Student: The target is a Nudix hydrolase domain-containing protein: MKQRVAAYAVVVESGRVLLPHWVEGGRSGWTLPGGGIDPGEDPADAAVREVLEETGYHVELDELLGIDSIVVPAALRLDPRDGDLHGLRIVYRAHVVGGELTDEVDGSTDTAAWFDVAEVASLDRVELVDTALRMAGY

The starting design is a 66-residue minibinder: NEEEEPFLPKSEEETEDLEKLAKKVEKAREEAGGDEEKFLAAARKLREEFFAEQSRKRAERRARNQ

Predicted complex (target, then binder):
Amino acid sequence: MKQRVAAYAVVVESGRVLLPHWVEGGRSGWTLPGGGIDPGEDPADAAVREVLEETGYHVELDELLGIDSIVVPAALRLDPRDGDLHGLRIVYRAHVVGGELTDEVDGSTDTAAWFDVAEVASLDRVELVDTALRMAGY
Amino acid sequence: NEEEEPFLPKSEEETEDLEKLAKKVEKAREEAGGDEEKFLAAARKLREEFFAEQSRKRAERRARNQ
Repeated sequence: MKQRVAAYAVVVESGRVLLPHWVEGGRSGWTLPGGGIDPGEDPADAAVREVLEETGYHVELDELLGIDSIVVPAALRLDPRDGDLHGLRIVYRAHVVGGELTDEVDGSTDTAAWFDVAEVASLDRVELVDTALRMAGY
Repeated sequence: NEEEEPFLPKSEEETEDLEKLAKKVEKAREEAGGDEEKFLAAARKLREEFFAEQSRKRAERRARNQ
């Protein structure tokens, strides 16, 4: 079983959460800003970097909200020959300190937006969004 | 980013649907007979069909709860 570690940020301002829109492999959905940790990169630095790349915002991290894990069965992998994937997901609370909303270029997200937290249940979203909002007390 | 989103079943029906997919992918590998390109194409189609159907089912449940 392969292991992957990723870091994410929950950014909520005035009751609205910042979500990029993920598009890959014939699938799409609203997700948290975040992604895989580069070799030698601290999880906190990865979360900040990914928010900038995917949304255009500079953020500062406030606290670690939690760590969980998921298993992606081989049948659901983009390449089933890679076998099961064990994903460790590190989730931080963060707030915007600069920048402006900007679509990612040449990445797996095509846009980002703010949504009222109350509206998230109606979005076509990945499971991570629900888990992370729960970690953040929503 | 190059994340692979999990499908976390929320019901017994969804768990059974995922088990059926795993069997279909296994069968597709056997039918490909070592032709990895044929297998990958079949597996991708099965995965895409699975996600489209699960999205449709979940959307219908959300509409009933409004």

How does it sit?

Tutor: The binder's acidic N-terminal loop lies across the target, reaching target R4, Y8, W22 and R77. Its two helices gather hydrophobic side chains around the target's stretch from A75 to R81. All structures and outcomes here are inferred from computational predictions rather than measured. Each variant is compared with the reference, the best design so far.

Student: In the binder's loop, E3 forms a salt bridge with target R4 and a hydrogen bond with Y8. What does E3->Q do?

Tutor: It ranks about the same, so E3 stays. Glutamine only grazes those residues, which suggests that neither bond is essential in this pose.

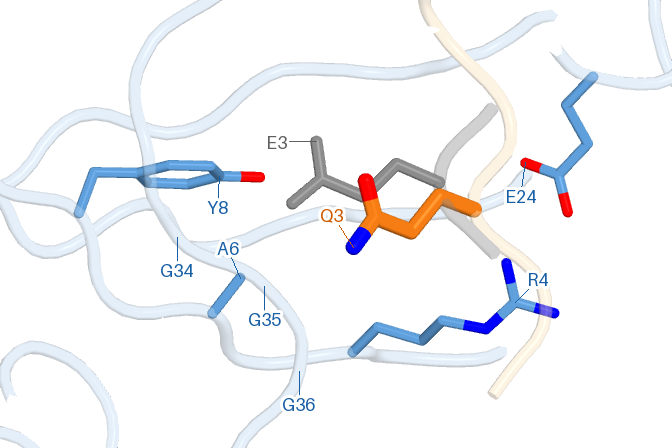
E3->Q near target R4, Y8 and E24, with the old side chain gray, the new one orange and target residues blue. In every panel, a dashed line is a polar contact in that particular model; a bond that most other predictions lack is treated as absent in the text.

Student: F39, in the binder's second helix, rests against target P80 and R81. What about F39->K?

Tutor: The variant is a far poorer predicted binder and cannot be placed reliably. Lysine probably gives up a broad nonpolar contact while bringing positive charge near target R81.

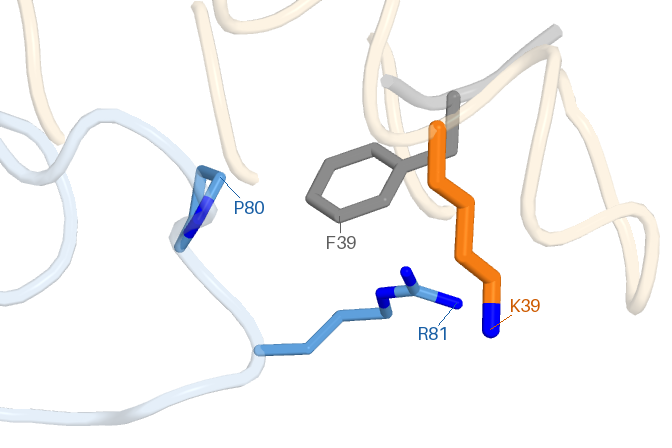
F39->K overlaid on the reference pose, beside target P80 and R81.

Student: Binder loop residue E5 touches target W22 and V126, and its backbone hydrogen-bonds to R27. How does E5->V fare?

Tutor: It is predicted to be neutral. Valine keeps the packing without the hydrogen bond, and new contacts from binder R47 and R62 may compensate.

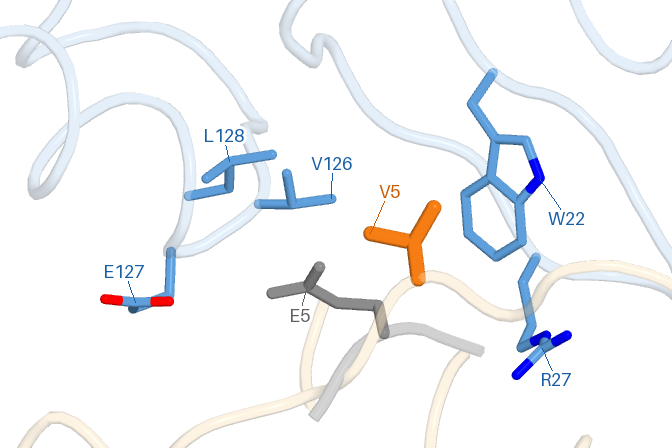
E5->V with target W22, R27 and V126.

Student: And E5->F, at the same position?

Tutor: That ranks higher and becomes the reference. F5 lies against target R27, the pose shifts, and binder E2 takes over from E4 at target R77 and L78. An aromatic ring can pair favorably with arginine, though the rearrangement may matter too.

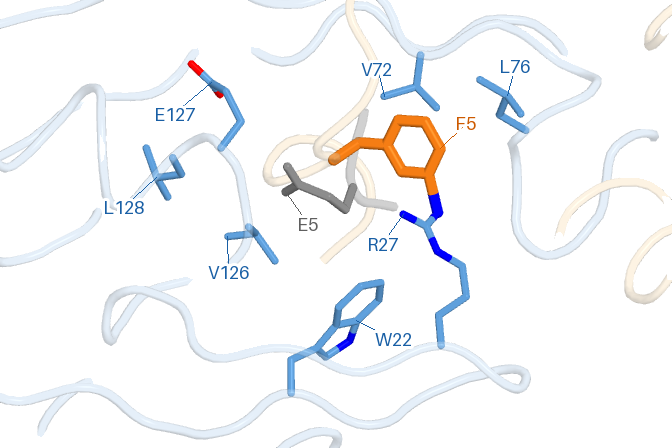
E5->F with target W22, R27 and V126.

Student: E48, in the binder's second helix, just brushes target G26. What happens with E48->Q?

Tutor: The ranking hardly moves. Glutamine skims target G25 and G26, so the charge seems to matter little here.

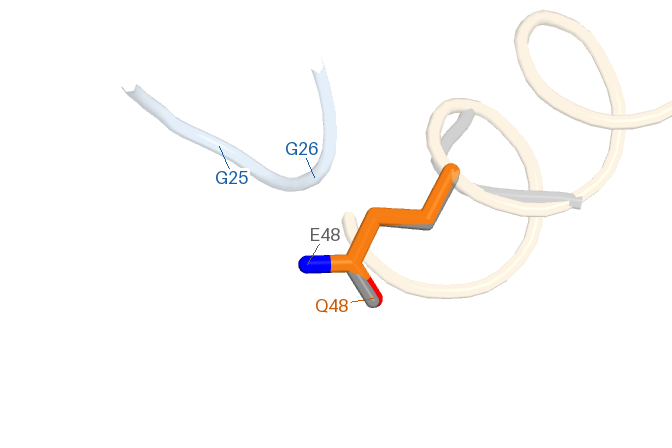
E48->Q beside target G25 and G26.

Student: What about a shorter side chain there, E48->S?

Tutor: This is also predicted to be neutral. Serine makes no lasting contact, and binder R47 moves its hydrogen bond from the backbone of target R77 to that of L76.

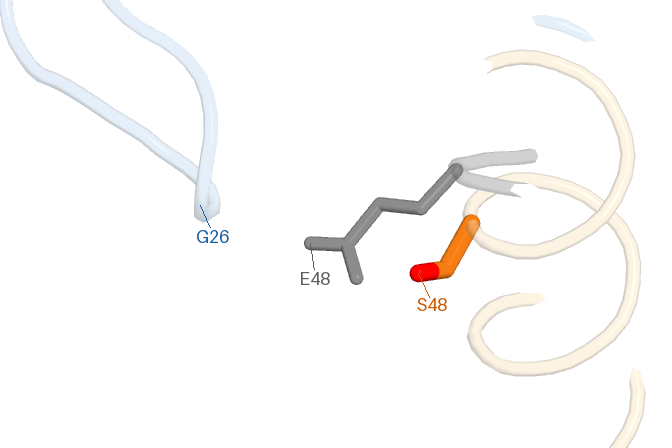
E48->S beside target G26.

Student: Binder R44, on the same helix, lightly touches target G25 and G26. What does R44->Q do?

Tutor: It ranks level with the reference. Glutamine only just reaches target G25 and L78, apparently exchanging one marginal contact for another.

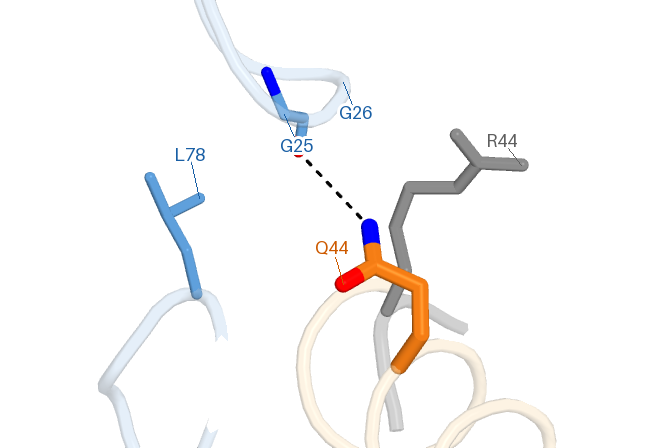
R44->Q with target G25, G26 and L78.

Student: In the binder's first helix, L21 sits against target A75 and L76. How does L21->V compare?

Tutor: Predicted binding is about the same. The shorter valine loosens that contact and the pose shifts, with binder E3 replacing E2 in the salt bridge to target R77. The loop's adjustment may offset the lost packing.

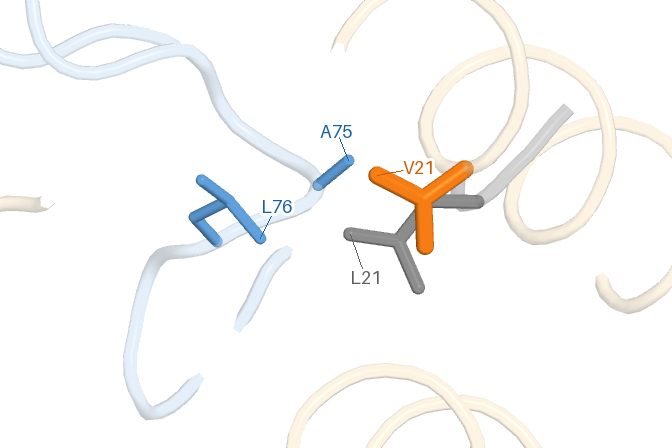
L21->V beside target A75 and L76.

Student: Back at binder R44, near target G25 and G26, what about R44->H?

Tutor: It is predicted to be neutral. Histidine hydrogen-bonds to the backbone of target L78, but binder L8 and L18 lose their contacts with target I70 and P73, perhaps cancelling any gain.

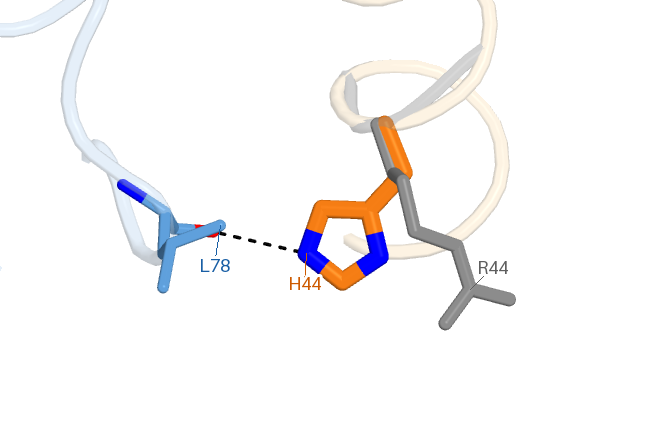
R44->H beside target L78.

Student: L40, in the binder's second helix, leans on target D79. What follows from L40->N?

Tutor: The variant ranks far lower, with no dependable pose. A small polar amide probably cannot supply the nonpolar surface that leucine offers this part of the target.

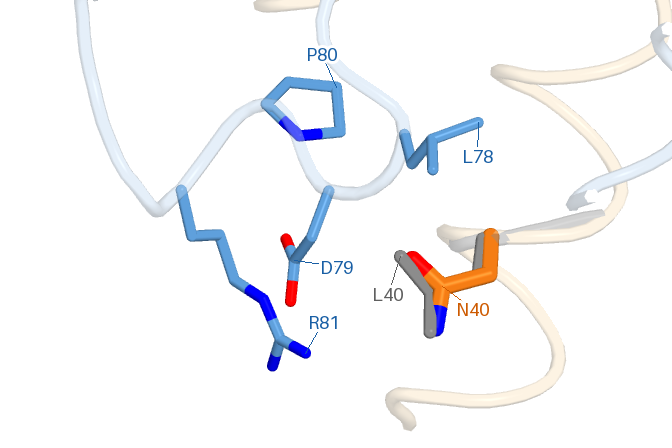
L40->N overlaid on the reference pose, near target D79, P80 and R81.

Student: Nearby, binder A43 touches target P80. What about A43->I?

Tutor: Its rank is essentially unchanged. Isoleucine reaches target A75 as well, and the pose shifts, bringing binder F5 onto target I70 and V72. Extra bulk seems tolerated without adding anything overall.

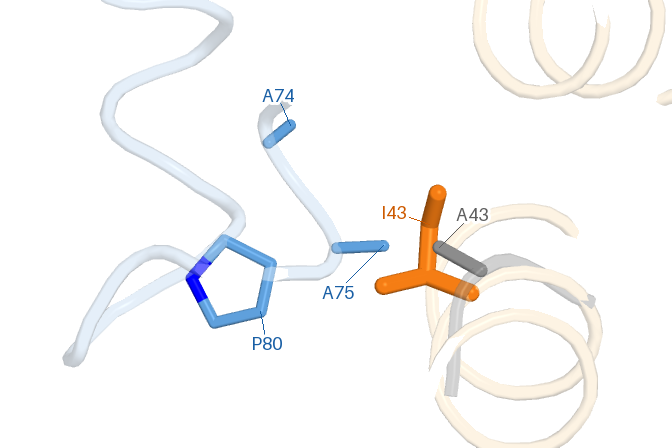
A43->I with target A74, A75 and P80.

Student: And E48->T, where the binder's glutamate grazes target G26?

Tutor: It is predicted to be neutral, with threonine skirting target G25 and G26. Glutamine, serine and threonine all fit the picture of a peripheral position. The reference still carries only E5->F.

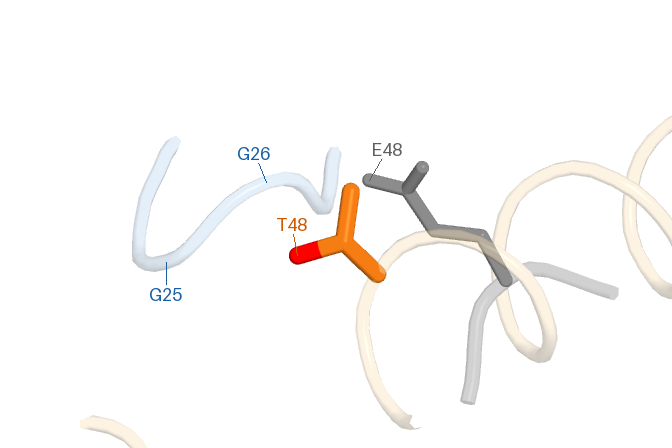
E48->T beside target G25 and G26.

Student: Binder loop residue F7 makes glancing contact with target L76. What does F7->W do?

Tutor: It gives a better predicted binder and is carried forward. Tryptophan itself only brushes target R27 and L76, but the pose shifts: binder E3 pairs with target R77, and the backbone of binder E2 bonds to target E24. The larger ring may act by repositioning the loop, since its own contacts explain little.

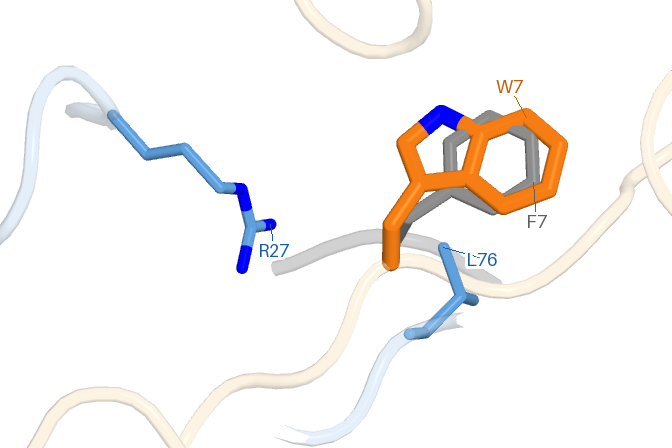
F7->W with target R27 and L76.

Student: Its neighbor in the binder, P6, rests on target I70 and V72. How does P6->N fare?

Tutor: It is predicted to bind far more tightly and becomes the reference. N6 settles against target W22 and V126. Binder E2 gains a hydrogen bond to target Y8, while binder E3 leaves target R77 for W22. Proline restricts the backbone, so replacing it plausibly lets the loop fit better, though asparagine's own contacts may contribute.

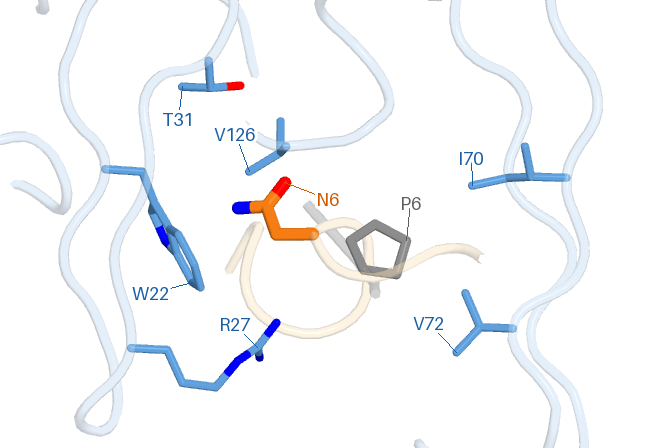
P6->N among target W22, I70, V72 and V126.

Student: Further along the binder's loop, L8 contacts target I70 and E127. What about L8->I?

Tutor: It ranks far lower. Isoleucine keeps target I70 but loses E127. Binder F5 also loses target V72, and binder K10 its salt bridge to target D130. Branching next to the backbone may distort the loop, even though the side chain's size is unchanged.

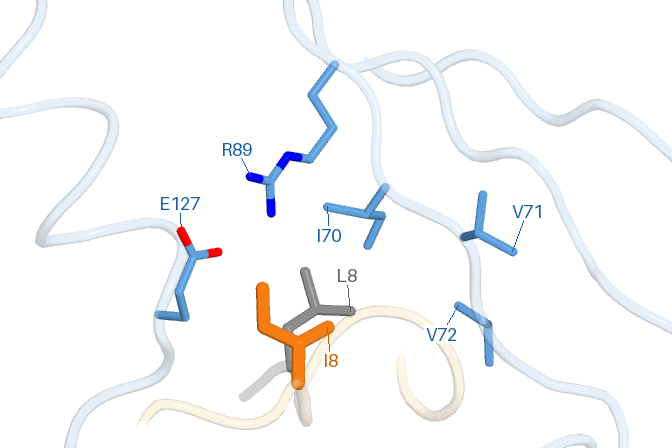
L8->I with target I70, V72 and E127.

Student: Binder F5 now nestles among target I70, V72, L85, G87 and R89. What happens with F5->L?

Tutor: The replacement is predicted to be neutral, and F5 stays. Leucine touches that patch only lightly, so the local contacts do not explain why the ranking holds.

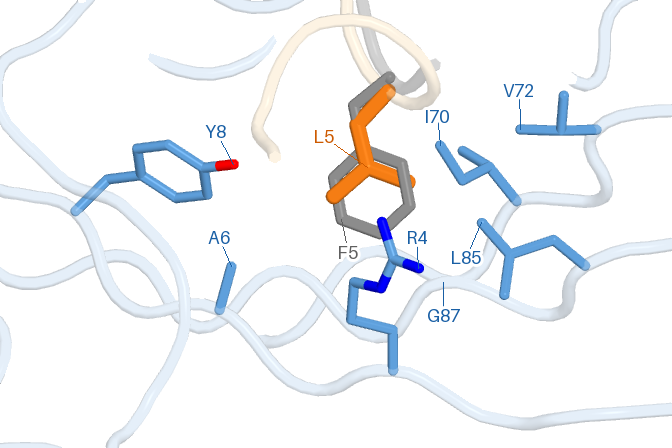
F5->L with target I70, V72, L85 and G87.

Student: Binder E3 now lies against target W22 and the like-charged E24, with its backbone bonded to R27. What does E3->M do?

Tutor: The variant is predicted to bind far more weakly. Methionine moves to target R4, A6 and G87 and the pose shifts, separating binder E2 from target Y8 and binder E4 from target R4. A hydrophobic side chain may draw the loop out of register, outweighing any relief of charge repulsion.

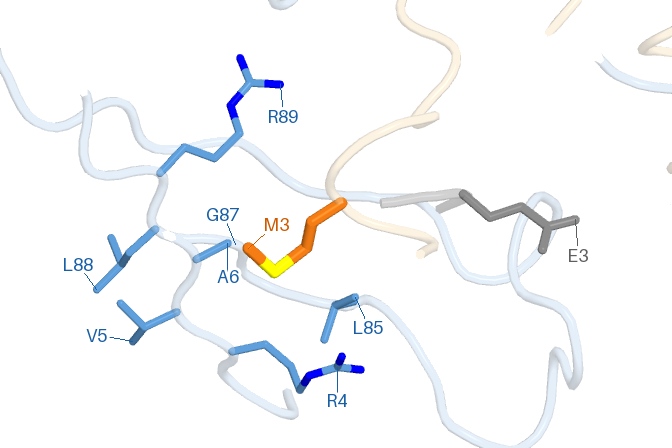
E3->M with target R4, A6 and G87.

Student: F51, in the binder's second helix, lies against target R27 and L76. And F51->M?

Tutor: That is a poorer predicted binder. Methionine keeps target R27 but loses L76, and binder R47 comes away from target L78. The broad ring probably spans the site better than a flexible chain does.

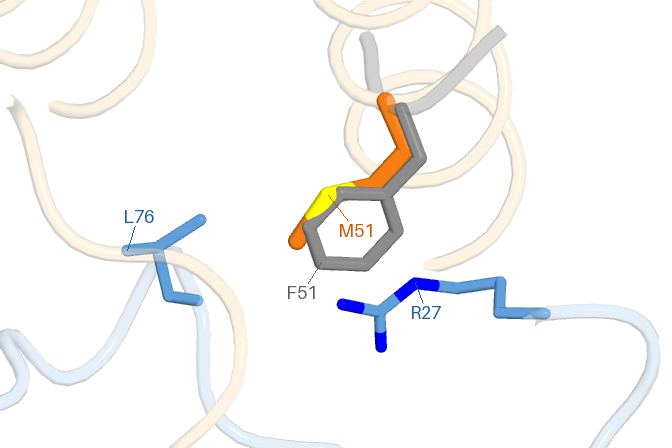
F51->M with target R27 and L76.

Student: Binder F39 still rests on target P80 and R81. What about F39->I?

Tutor: It is predicted to be strongly deleterious. Isoleucine holds no stable contact, and binder L40 slips from target P80 to D79. Together with the lysine variant, this suggests that the site needs the ring's reach and flat face, beyond hydrophobicity alone.

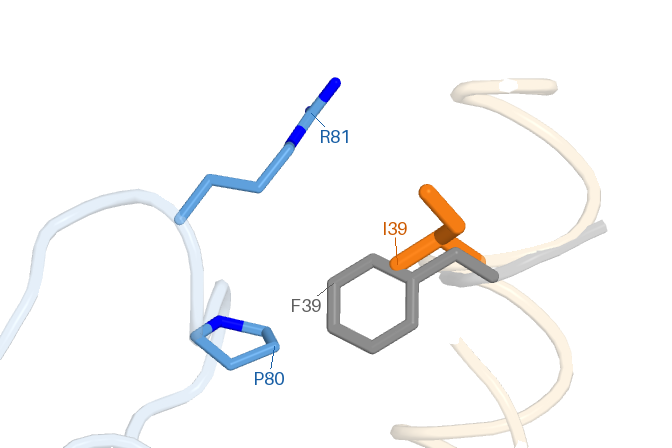
F39->I beside target P80 and R81.

Student: Which design ranks highest overall?

Tutor: The one carrying E5->F, F7->W and P6->N, which ranks far above the start and has a confidently predicted interface: NEEEFNWLPKSEEETEDLEKLAKKVEKAREEAGGDEEKFLAAARKLREEFFAEQSRKRAERRARNQ

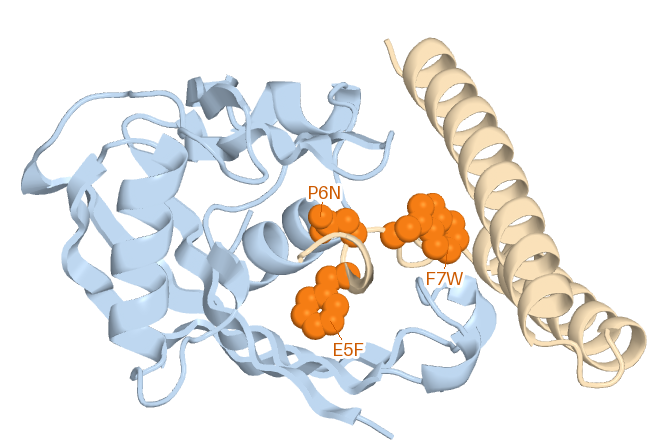
The final complex, with the target pale blue, the binder pale orange and side chains that differ from the start as orange spheres.

Student: What does this target want from a binder?

Tutor: The predictions favor a hydrophobic helical face around the target's A75 to R81 stretch. Binder F39 and L40 cover target P80 and R81, while binder L18, F50 and F51 surround target L76. Keep aromatic rings at binder positions 39 and 51 and leucine at 40. Positions 44 and 48 tolerate several polar side chains, and 21 and 43 accept a change in nonpolar size.

In the binder's loop, the predictions favor a large hydrophobic residue at 5, facing target I70 and V72, with either phenylalanine or leucine serving. They also favor asparagine at 6 against target W22 and V126, tryptophan at 7 and leucine at 8, with the acidic residues before them reaching target R4, Y8 and R77. Avoid proline at binder position 6, isoleucine at 8 and methionine at 3. Because this loop rearranges readily in the models, judge each replacement by what happens to its neighbors' contacts as well as its own.